# Exploring substitutions in a nanobody against a NIPSNAP domain protein

The surface this nanobody covers combines helices, bearing aromatic and charged side chains, with neighboring strands that offer backbone hydrogen bonds. It belongs to a NIPSNAP domain-containing protein from Actinomycetes.

Target sequence, possibly a single domain: MYYEIRRYRTRPGRREEWVRYMEDVVLPFQTSLGMDVTASFTDEEDEDGYVWIRRFEDEAHGKALYEAVYEHDRWKNEIGPAVHGLLLVEESVVTRVTPTPASPLR

Starting nanobody: EVQLVESGGGLVQPGGSLRLSCAASGFDLIRHFMSWVRQAPGKGLEWIGRIDFMGMAAYNPSLQSLVTISRDNSKNTLYLQMNSLRAEDTATYYCARIDTRRRAFDYWGQGTTVTVSS

Structure prediction before any mutation:
């Protein structure tokens, strides 16, 4: 089991629009395919910063979910292009983490 | 133990097409930004394009009409389709993994050589 801490940067001035799209479209789509979304946040120090967290059971589960989401026709034809219109995708940082023994999140 | 192995290079006639492969091991390429880069004899590196973890590709504008980057996640393999090849496309072609935190390539393949000659 591990988490991905995902830090995104939106195009300048697009964060409110990104949050709406994320919550109305991206999160429902990904969760409908089995993605376990732990949390989402806006960055208080970077007005274009967005952070969210996903949980995976193991390597095979993570691979299967990535394939289910990102190879899906709706992602390829609709959602992926829209995401690229709102984010500076090249500035994304993904940190893979494992809970410590006393971590409240497991 | 991260490895990238390019294949599919060779001799091709002008106007021909070729598909290069990059087999990845030690990581799942679907989770990473992957890039194709080439180096013509006696020249510097030229960026061809990249594919992100969402499956979306971006290309060097000068090559955009000639190339397509794709992947097969079940085989953990990246592809570069090249069409309408010209003598100037003669080069060694590399695949590379992008480290977005460092904004740099962290792993490279050995390269595969493409020669376009009549």
């Amino acid at each position: 089991m591990y988490y991905e801490i995902r830090r995104y940067r939106t195009r300048p001035g697009r964060r409110e629009e990104w949050v709406r799209y994320m919550e109305d479209v991206v999160l429902p789509f990904q969760t409908s395919l089995g993605m376990d979304v732990t949390a989402s946040f806006t960055d208080e120090e970077d007005e274009d910063g967005y952070v969210w967290i996903r949980r995976f059971e193991d390597e095979a589960h993570g691979k299967a979910l990535y394939e289910a989401v990102y190879e899906h026709d709706r992602w390829k034809n609709e959602i992926g292009p829209a995401v690229h219109g709102l984010l500076l995708v090249e500035e994304s940082v993904v940190t893979r983490v494992t809970p410590t023994p006393a971590s409240p999140l497991r | 133990e991260v490895q990238l192995v390019e294949s599919g290079g060779g001799l091709v006639q002008p106007g021909g097409s070729l598909r290069l492969s990059c087999a990845a091991s030690g990581f799942d390429l679907i989770r990473h930004f992957m890039s194709w880069v080439r180096q013509a004899p006696g020249k510097g590196l030229e960026w061809i394009g990249r594919i992100d973890f969402m499956g979306m590709a971006a290309y060097n504008p000068s090559l955009q009409s000639l190339v397509t980057i794709s992947r097969d996640n079940s085989k953990n393999t990246l592809y570069l389709q090249m069409n309408s090849l010209r003598a100037e496309d003669t080069a060694t072609y590399y695949c590379a993994r992008i480290d977005t935190r460092r904004r740099a390539f962290d792993y490279w393949g050995q390269g595969t050589t493409v020669t376009v000659s009549s």

All structures and effects on binding here are computed predictions, not measurements, and may be mistaken. Numbering runs sequentially along each chain rather than following an antibody scheme. Substitutions are always in the binder, and each design is compared with its parent, the best design so far.

## R103K

In CDR3, R103 only grazes target E90 and E91. Lysine is predicted to make little difference, so the parent stays. K103 just reaches target E91, and exchanging positive residues at such a marginal contact probably changes little.

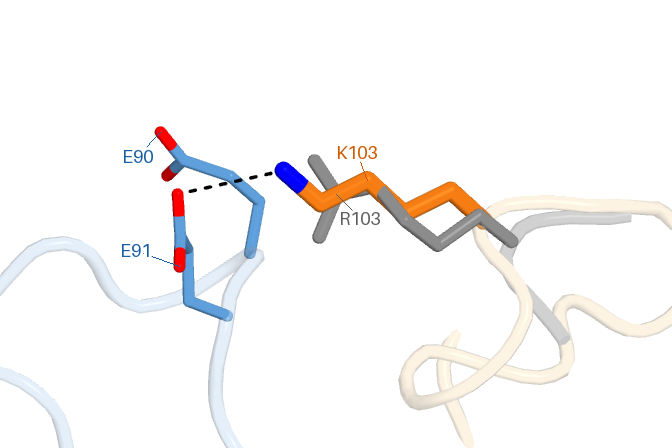
R103K beside target E90 and E91, with the old side chain gray, the new one orange and target residues blue. These views use one predicted model apiece and draw its polar contacts as dashes; some don't hold up in repeat predictions, and the text doesn't count them.

## D28Q and F53S

D28 in CDR1 lies near the similarly charged target E59, while F53 in CDR2 rests against target R6. Predicted affinity holds steady, and neither substitution is kept. Q28 hydrogen-bonds to the target E59 backbone, but S53 makes only faint contacts and binder R31 loses its salt bridge. Gains and losses may cancel.

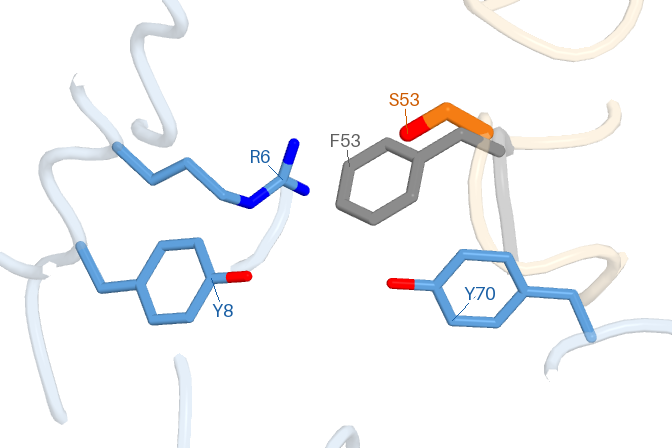
F53S with target R6, Y8 and Y70.

## F33A and M56Q

F33 in CDR1 lies against target V89 and E90, and M56 in CDR2 against target P81 and H84. The pair is predicted to be tolerated, without displacing the parent. A33 has no lasting contact, while Q56 hydrogen-bonds to target H84. The ring at binder position 33 appears dispensable.

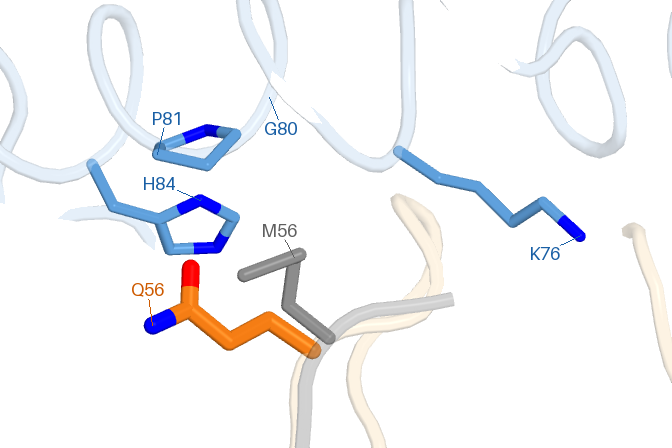
M56Q near target G80, P81 and H84.

## I30W and M54N

I30 in CDR1 touches target Y66 and E67. M54 in CDR2 nestles among target Y70, W75 and V83. Predicted affinity falls sharply, and both substitutions are discarded. The complex cannot be modelled reliably, so the new contacts are unknown. A bulky tryptophan, a polar asparagine in hydrophobic surroundings, or both could be responsible.

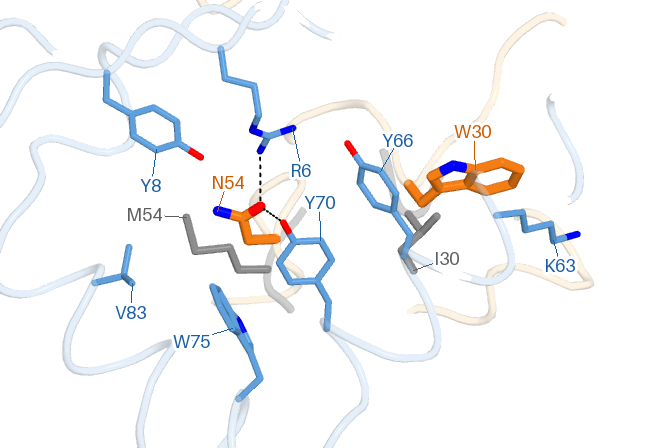
I30W and M54N with target Y66, Y70, W75 and V83.

## F53Y and R103K

Binder F53 leans on target R6, and binder R103 skims target E90 and E91. These substitutions are expected to neither help nor hurt, and the parent remains. Y53 adds a hydrogen bond to target R6 and contact with target Y70, apparently without net benefit.

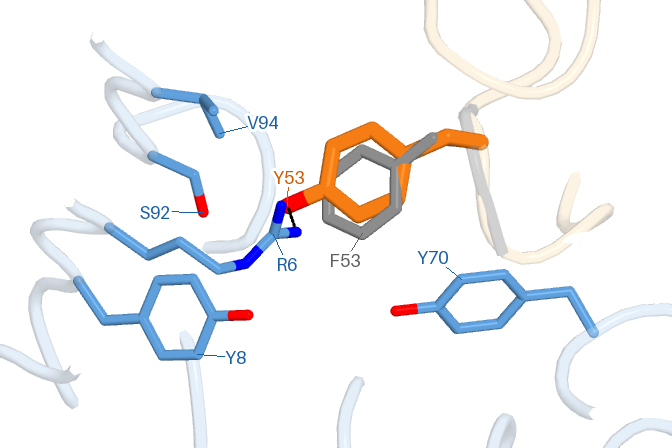
F53Y among target R6, Y8 and Y70.

## M34I and R103K

M34 in CDR1 has no stable target contact, and binder R103 sits at the fringe of target E90 and E91. The combination is predicted to be advantageous and becomes the parent.

Neither new residue steadily touches the target, but binder F53 shifts from target R6 to V94, and binder M54 and M56 gain target Y8 and G80, respectively. Since R103K alone is neutral, M34I makes the difference, at least alongside K103. It may reposition the loops from within the nanobody.

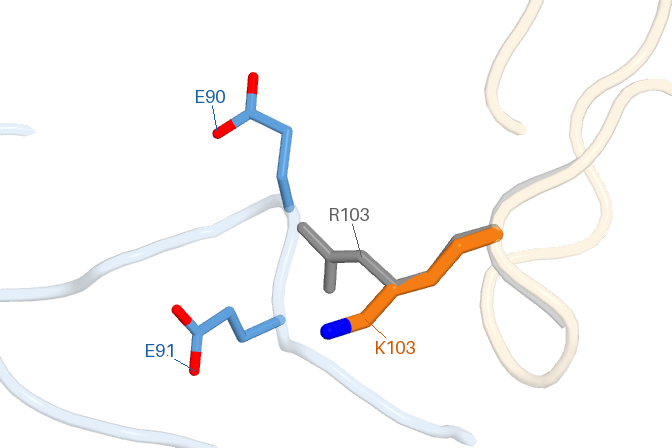
R103K near target E90 and E91.

## F33M

The ring of binder F33 covers target V89 and E90. With methionine, predicted affinity rises, and this design is the new parent. M33 only brushes target V89, yet binder F53 regains target R6 and binder K103 hydrogen-bonds to the target E91 backbone. Binder T100 switches its backbone partner from target S92 to V94. A more flexible side chain may let neighboring loops settle better.

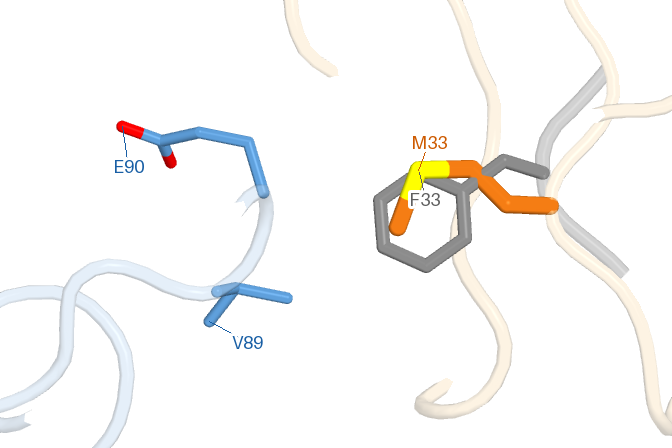
F33M beside target V89 and E90.

## G55L and M56Y

In CDR2, G55 scarcely reaches target Y70, while M56 spans target G80, P81 and H84. The substitutions are expected to hurt and are dropped. L55 contacts target Y70 and E71, but Y56 retains only target H84. Losing glycine's backbone freedom may strain the loop, though this design cannot separate the two effects.

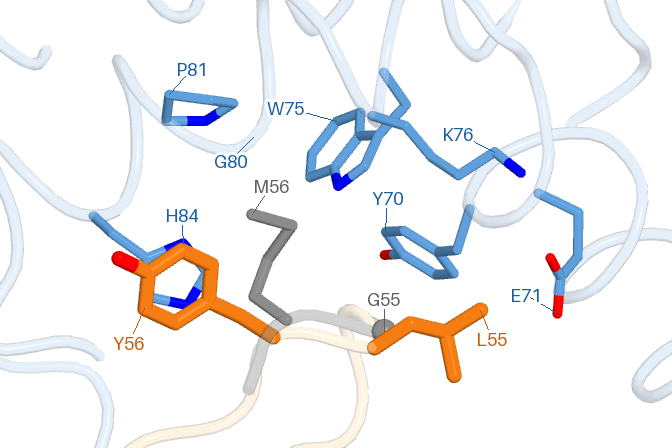
G55L and M56Y with target Y70, E71, P81 and H84.

## F53Y and R101K

Binder F53 now touches target R6, S92 and V94, and R101 in CDR3 rests on target V93. This pair is predicted to be severely damaging, so the parent stands.

Y53 hydrogen-bonds to target R6 and Y8, and K101 contacts target V93 and T95. Meanwhile, binder M54 loses target Y8 and H84, and binder K103 loses its bond to target E91. Tyrosine might displace M54 in this parent, but F53Y was tolerated earlier and R101K is untested alone, so the cause is uncertain.

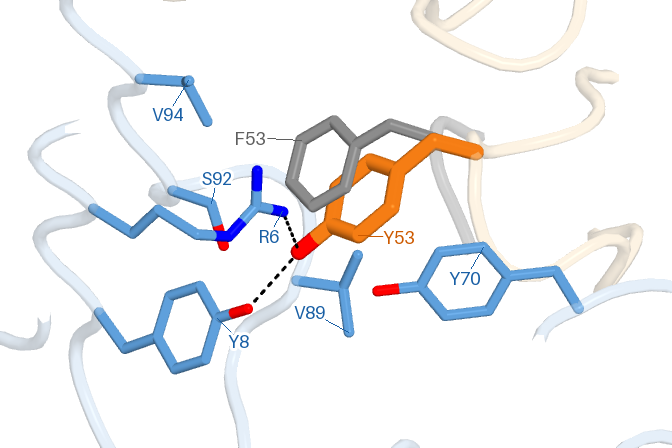
F53Y surrounded by target R6, Y8, Y70, S92 and V94.

## D28F

Binder D28 touches target K63 and sits close to the negative target E59. Predicted affinity is essentially unchanged by phenylalanine, which is not kept. F28 lies against both residues, suggesting that the charge repulsion it removes costs little.

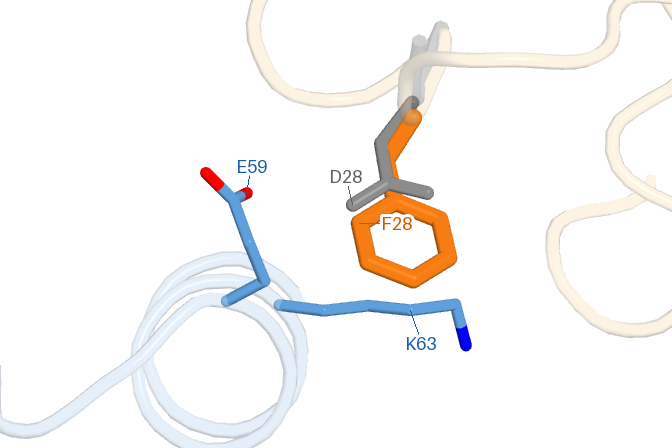
D28F next to target E59 and K63.

## R31E and A57L

R31 in CDR1 forms a salt bridge with target E59, hydrogen-bonds to target Y2 and touches target Y66, but lies near the positive target R96. A57 in CDR2 has no persistent contact. Together the substitutions are expected to help, and both enter the parent.

E31 keeps target Y66 but sits near the negative target E4 and E59, while L57 stays without a steady partner. Relief of repulsion from target R96 may contribute, but the contacts do not explain the gain, and neither substitution can be credited alone.

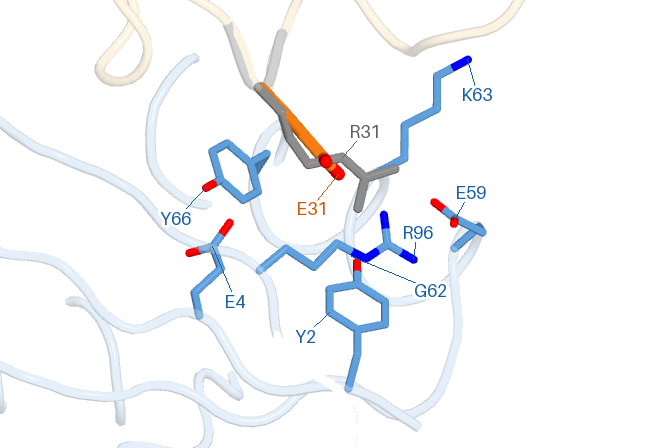
R31E amid target Y2, E4, E59, Y66 and R96.

## I30M and M56Y

Binder I30 meets target Y66 and E67, and binder M56 lies along target G80, P81 and H84. Predicted affinity falls, and the parent is retained. M30 adds target K63, whereas Y56 holds only target H84. Methionine may fit the helix less well than branched isoleucine, although the tyrosine could share the blame.

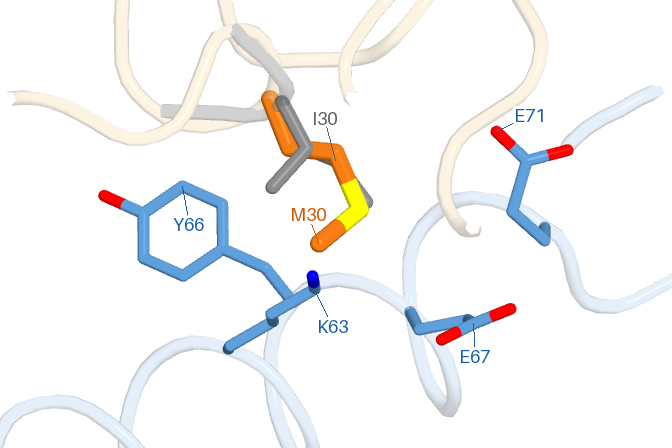
I30M against target K63, Y66 and E67.

## M56K

Here binder M56, which contacts target G80, P81 and H84, changes alone. Lysine is predicted to be tolerated but is not adopted. K56 keeps only target H84, while binder M33, F53 and M54 gain target V89. The lost contacts seem either minor or compensated.

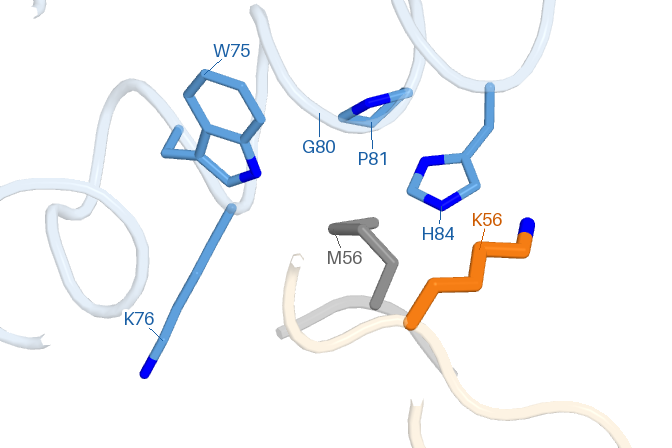
M56K alongside target G80, P81 and H84.

## I30Y

Binder I30 sits against target Y66 and E67. Tyrosine is predicted to be damaging and is set aside. Y30 hydrogen-bonds to the target K63 backbone but gives up target E67, and binder T100 and K103 lose bonds to the target backbone. The larger ring may shift the whole nanobody, disturbing CDR3.

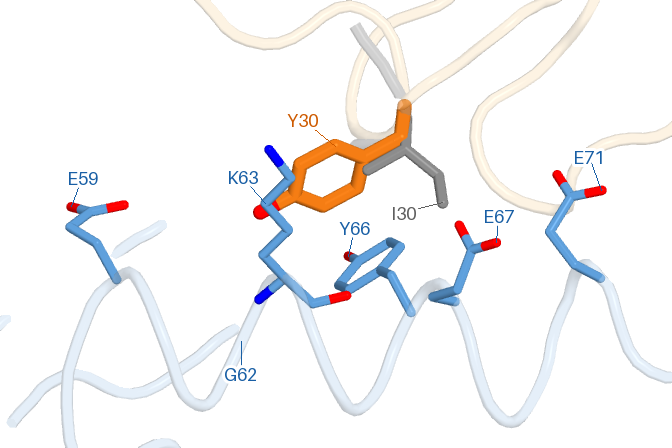
I30Y with target K63, Y66 and E67.

## F53D and K103S

Binder F53 contacts target R6, S92 and V94, while binder K103 hydrogen-bonds to the backbone of target E90, E91 and S92. Predicted affinity hardly moves, leaving the parent in place. D53 forms a salt bridge with target R6, and S103 has no stable contact. The new charge pair may offset what is lost.

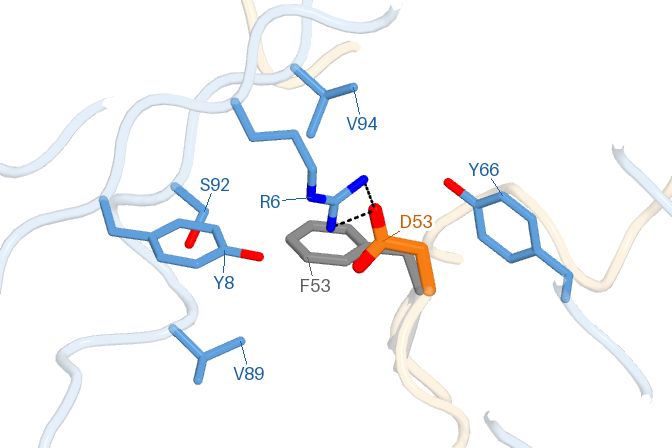
F53D near target R6, S92 and V94.

## R50K

R50 in CDR2 makes a salt bridge with target E90. Lysine is expected to be neutral and is not carried forward. K50 preserves the bridge, so either positive side chain appears to serve.

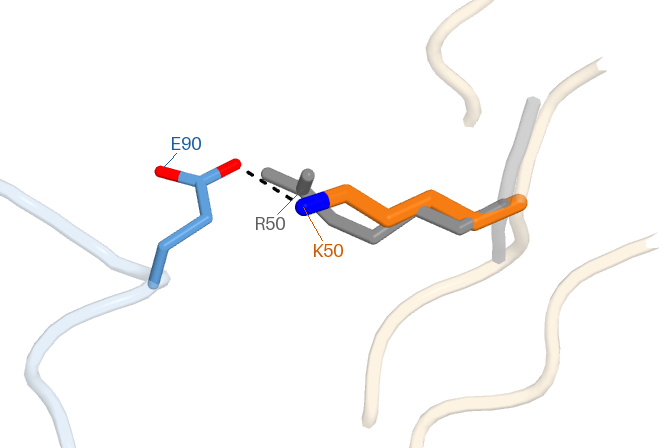
R50K beside target E90.

## D28S and R101W

Binder D28 lies by target E59 and K63, and binder R101 against target V93. No clear change in affinity is predicted, and the parent stays. S28 grazes target K63, while W101 maintains contact with target V93. That contact probably depends on side-chain surface more than charge.

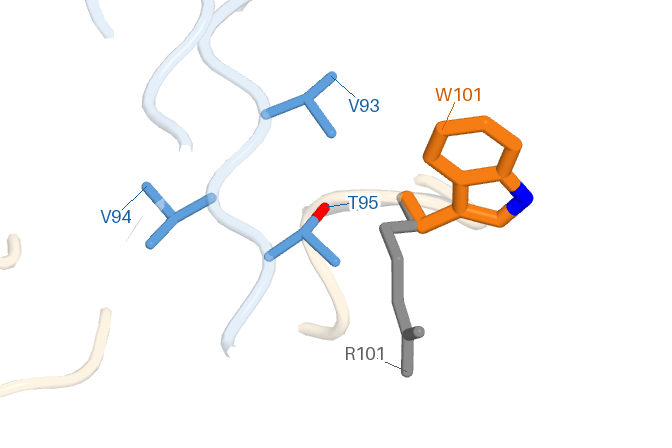
R101W with target V93, V94 and T95.

## D28F and M56Y

Binder D28 neighbors target E59 and K63, and binder M56 covers target G80, P81 and H84. The pair is predicted to be tolerated, though neither is kept. F28 rests on target E59 and K63, Y56 on target H84, and binder F53 gains target Y8 and V89. Tolerance of Y56 here suggests, without proving, that G55L and I30M drove the earlier declines.

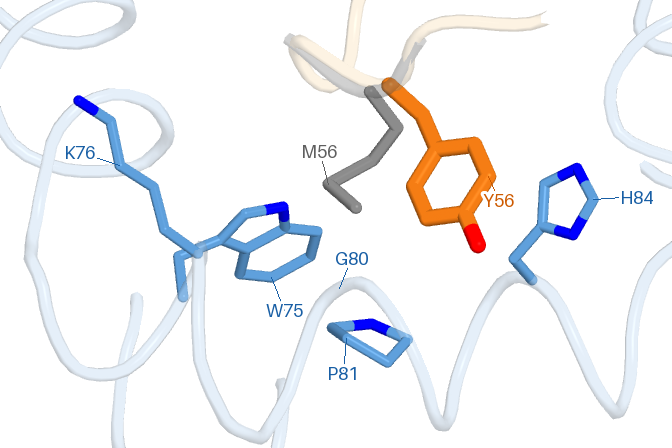
M56Y near target G80, P81 and H84.

## I30P and M54E

Binder I30 contacts target Y66 and E67, and binder M54 sits among target Y8, Y70, W75 and V83. The substitutions are expected to hurt and are rejected. P30 only skims target Y66, while E54 gains a salt bridge to target R6 and a hydrogen bond to target Y8. These may not repay the lost packing at position 30 or the cost of burying a charge.

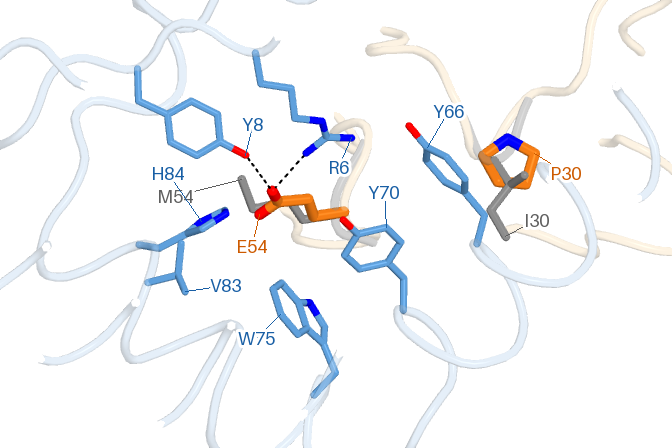
I30P and M54E with target R6, Y8, Y66, Y70 and W75.

## The resulting nanobody

The best design carries R31E, F33M, M34I, A57L and R103K. Its predicted affinity is far above that of the starting nanobody, and its interface is modelled with confidence.

Final sequence: EVQLVESGGGLVQPGGSLRLSCAASGFDLIEHMISWVRQAPGKGLEWIGRIDFMGMLAYNPSLQSLVTISRDNSKNTLYLQMNSLRAEDTATYYCARIDTRRKAFDYWGQGTTVTVSS

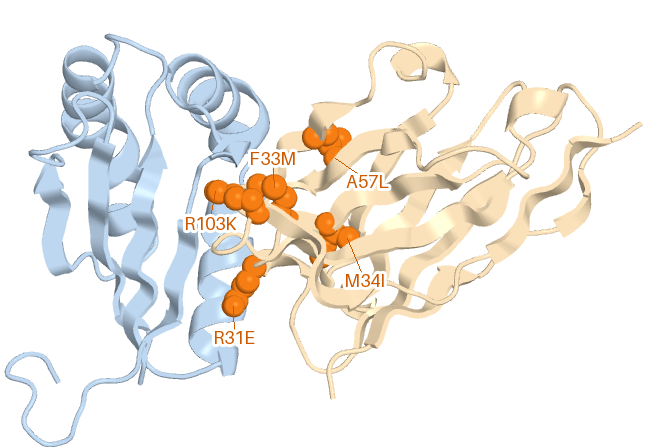
The final complex, with the target pale blue, the binder pale orange and side chains that differ from the start as orange spheres.

## What the predictions favor

The predictions favor hydrophobic side chains of moderate size against the target's aromatic residues: binder I30 on target Y66, and binder M54 among target Y8, Y70 and W75. Every design replacing either is predicted to bind less well, although M54 only ever changes together with I30.

Polar contacts surround these positions. Binder position 50 offers arginine or lysine to target E90, and binder T100 and K103 bond to the target backbone. Binder D52 pairs with target H84, and framework R71 and N73 with target E71, though these binder residues are never varied.

The predicted gains come from methionine at 33, isoleucine at 34 alongside K103, and E31 together with L57, apparently through indirect effects. Binder positions 28, 53 and 56 accept varied chemistry, but extra contacts there bring no evident benefit. The predictions argue against aromatic bulk at 30, and against the tested combinations that put methionine or proline at 30, a polar residue at 54, leucine at 55, or Y53 together with K101.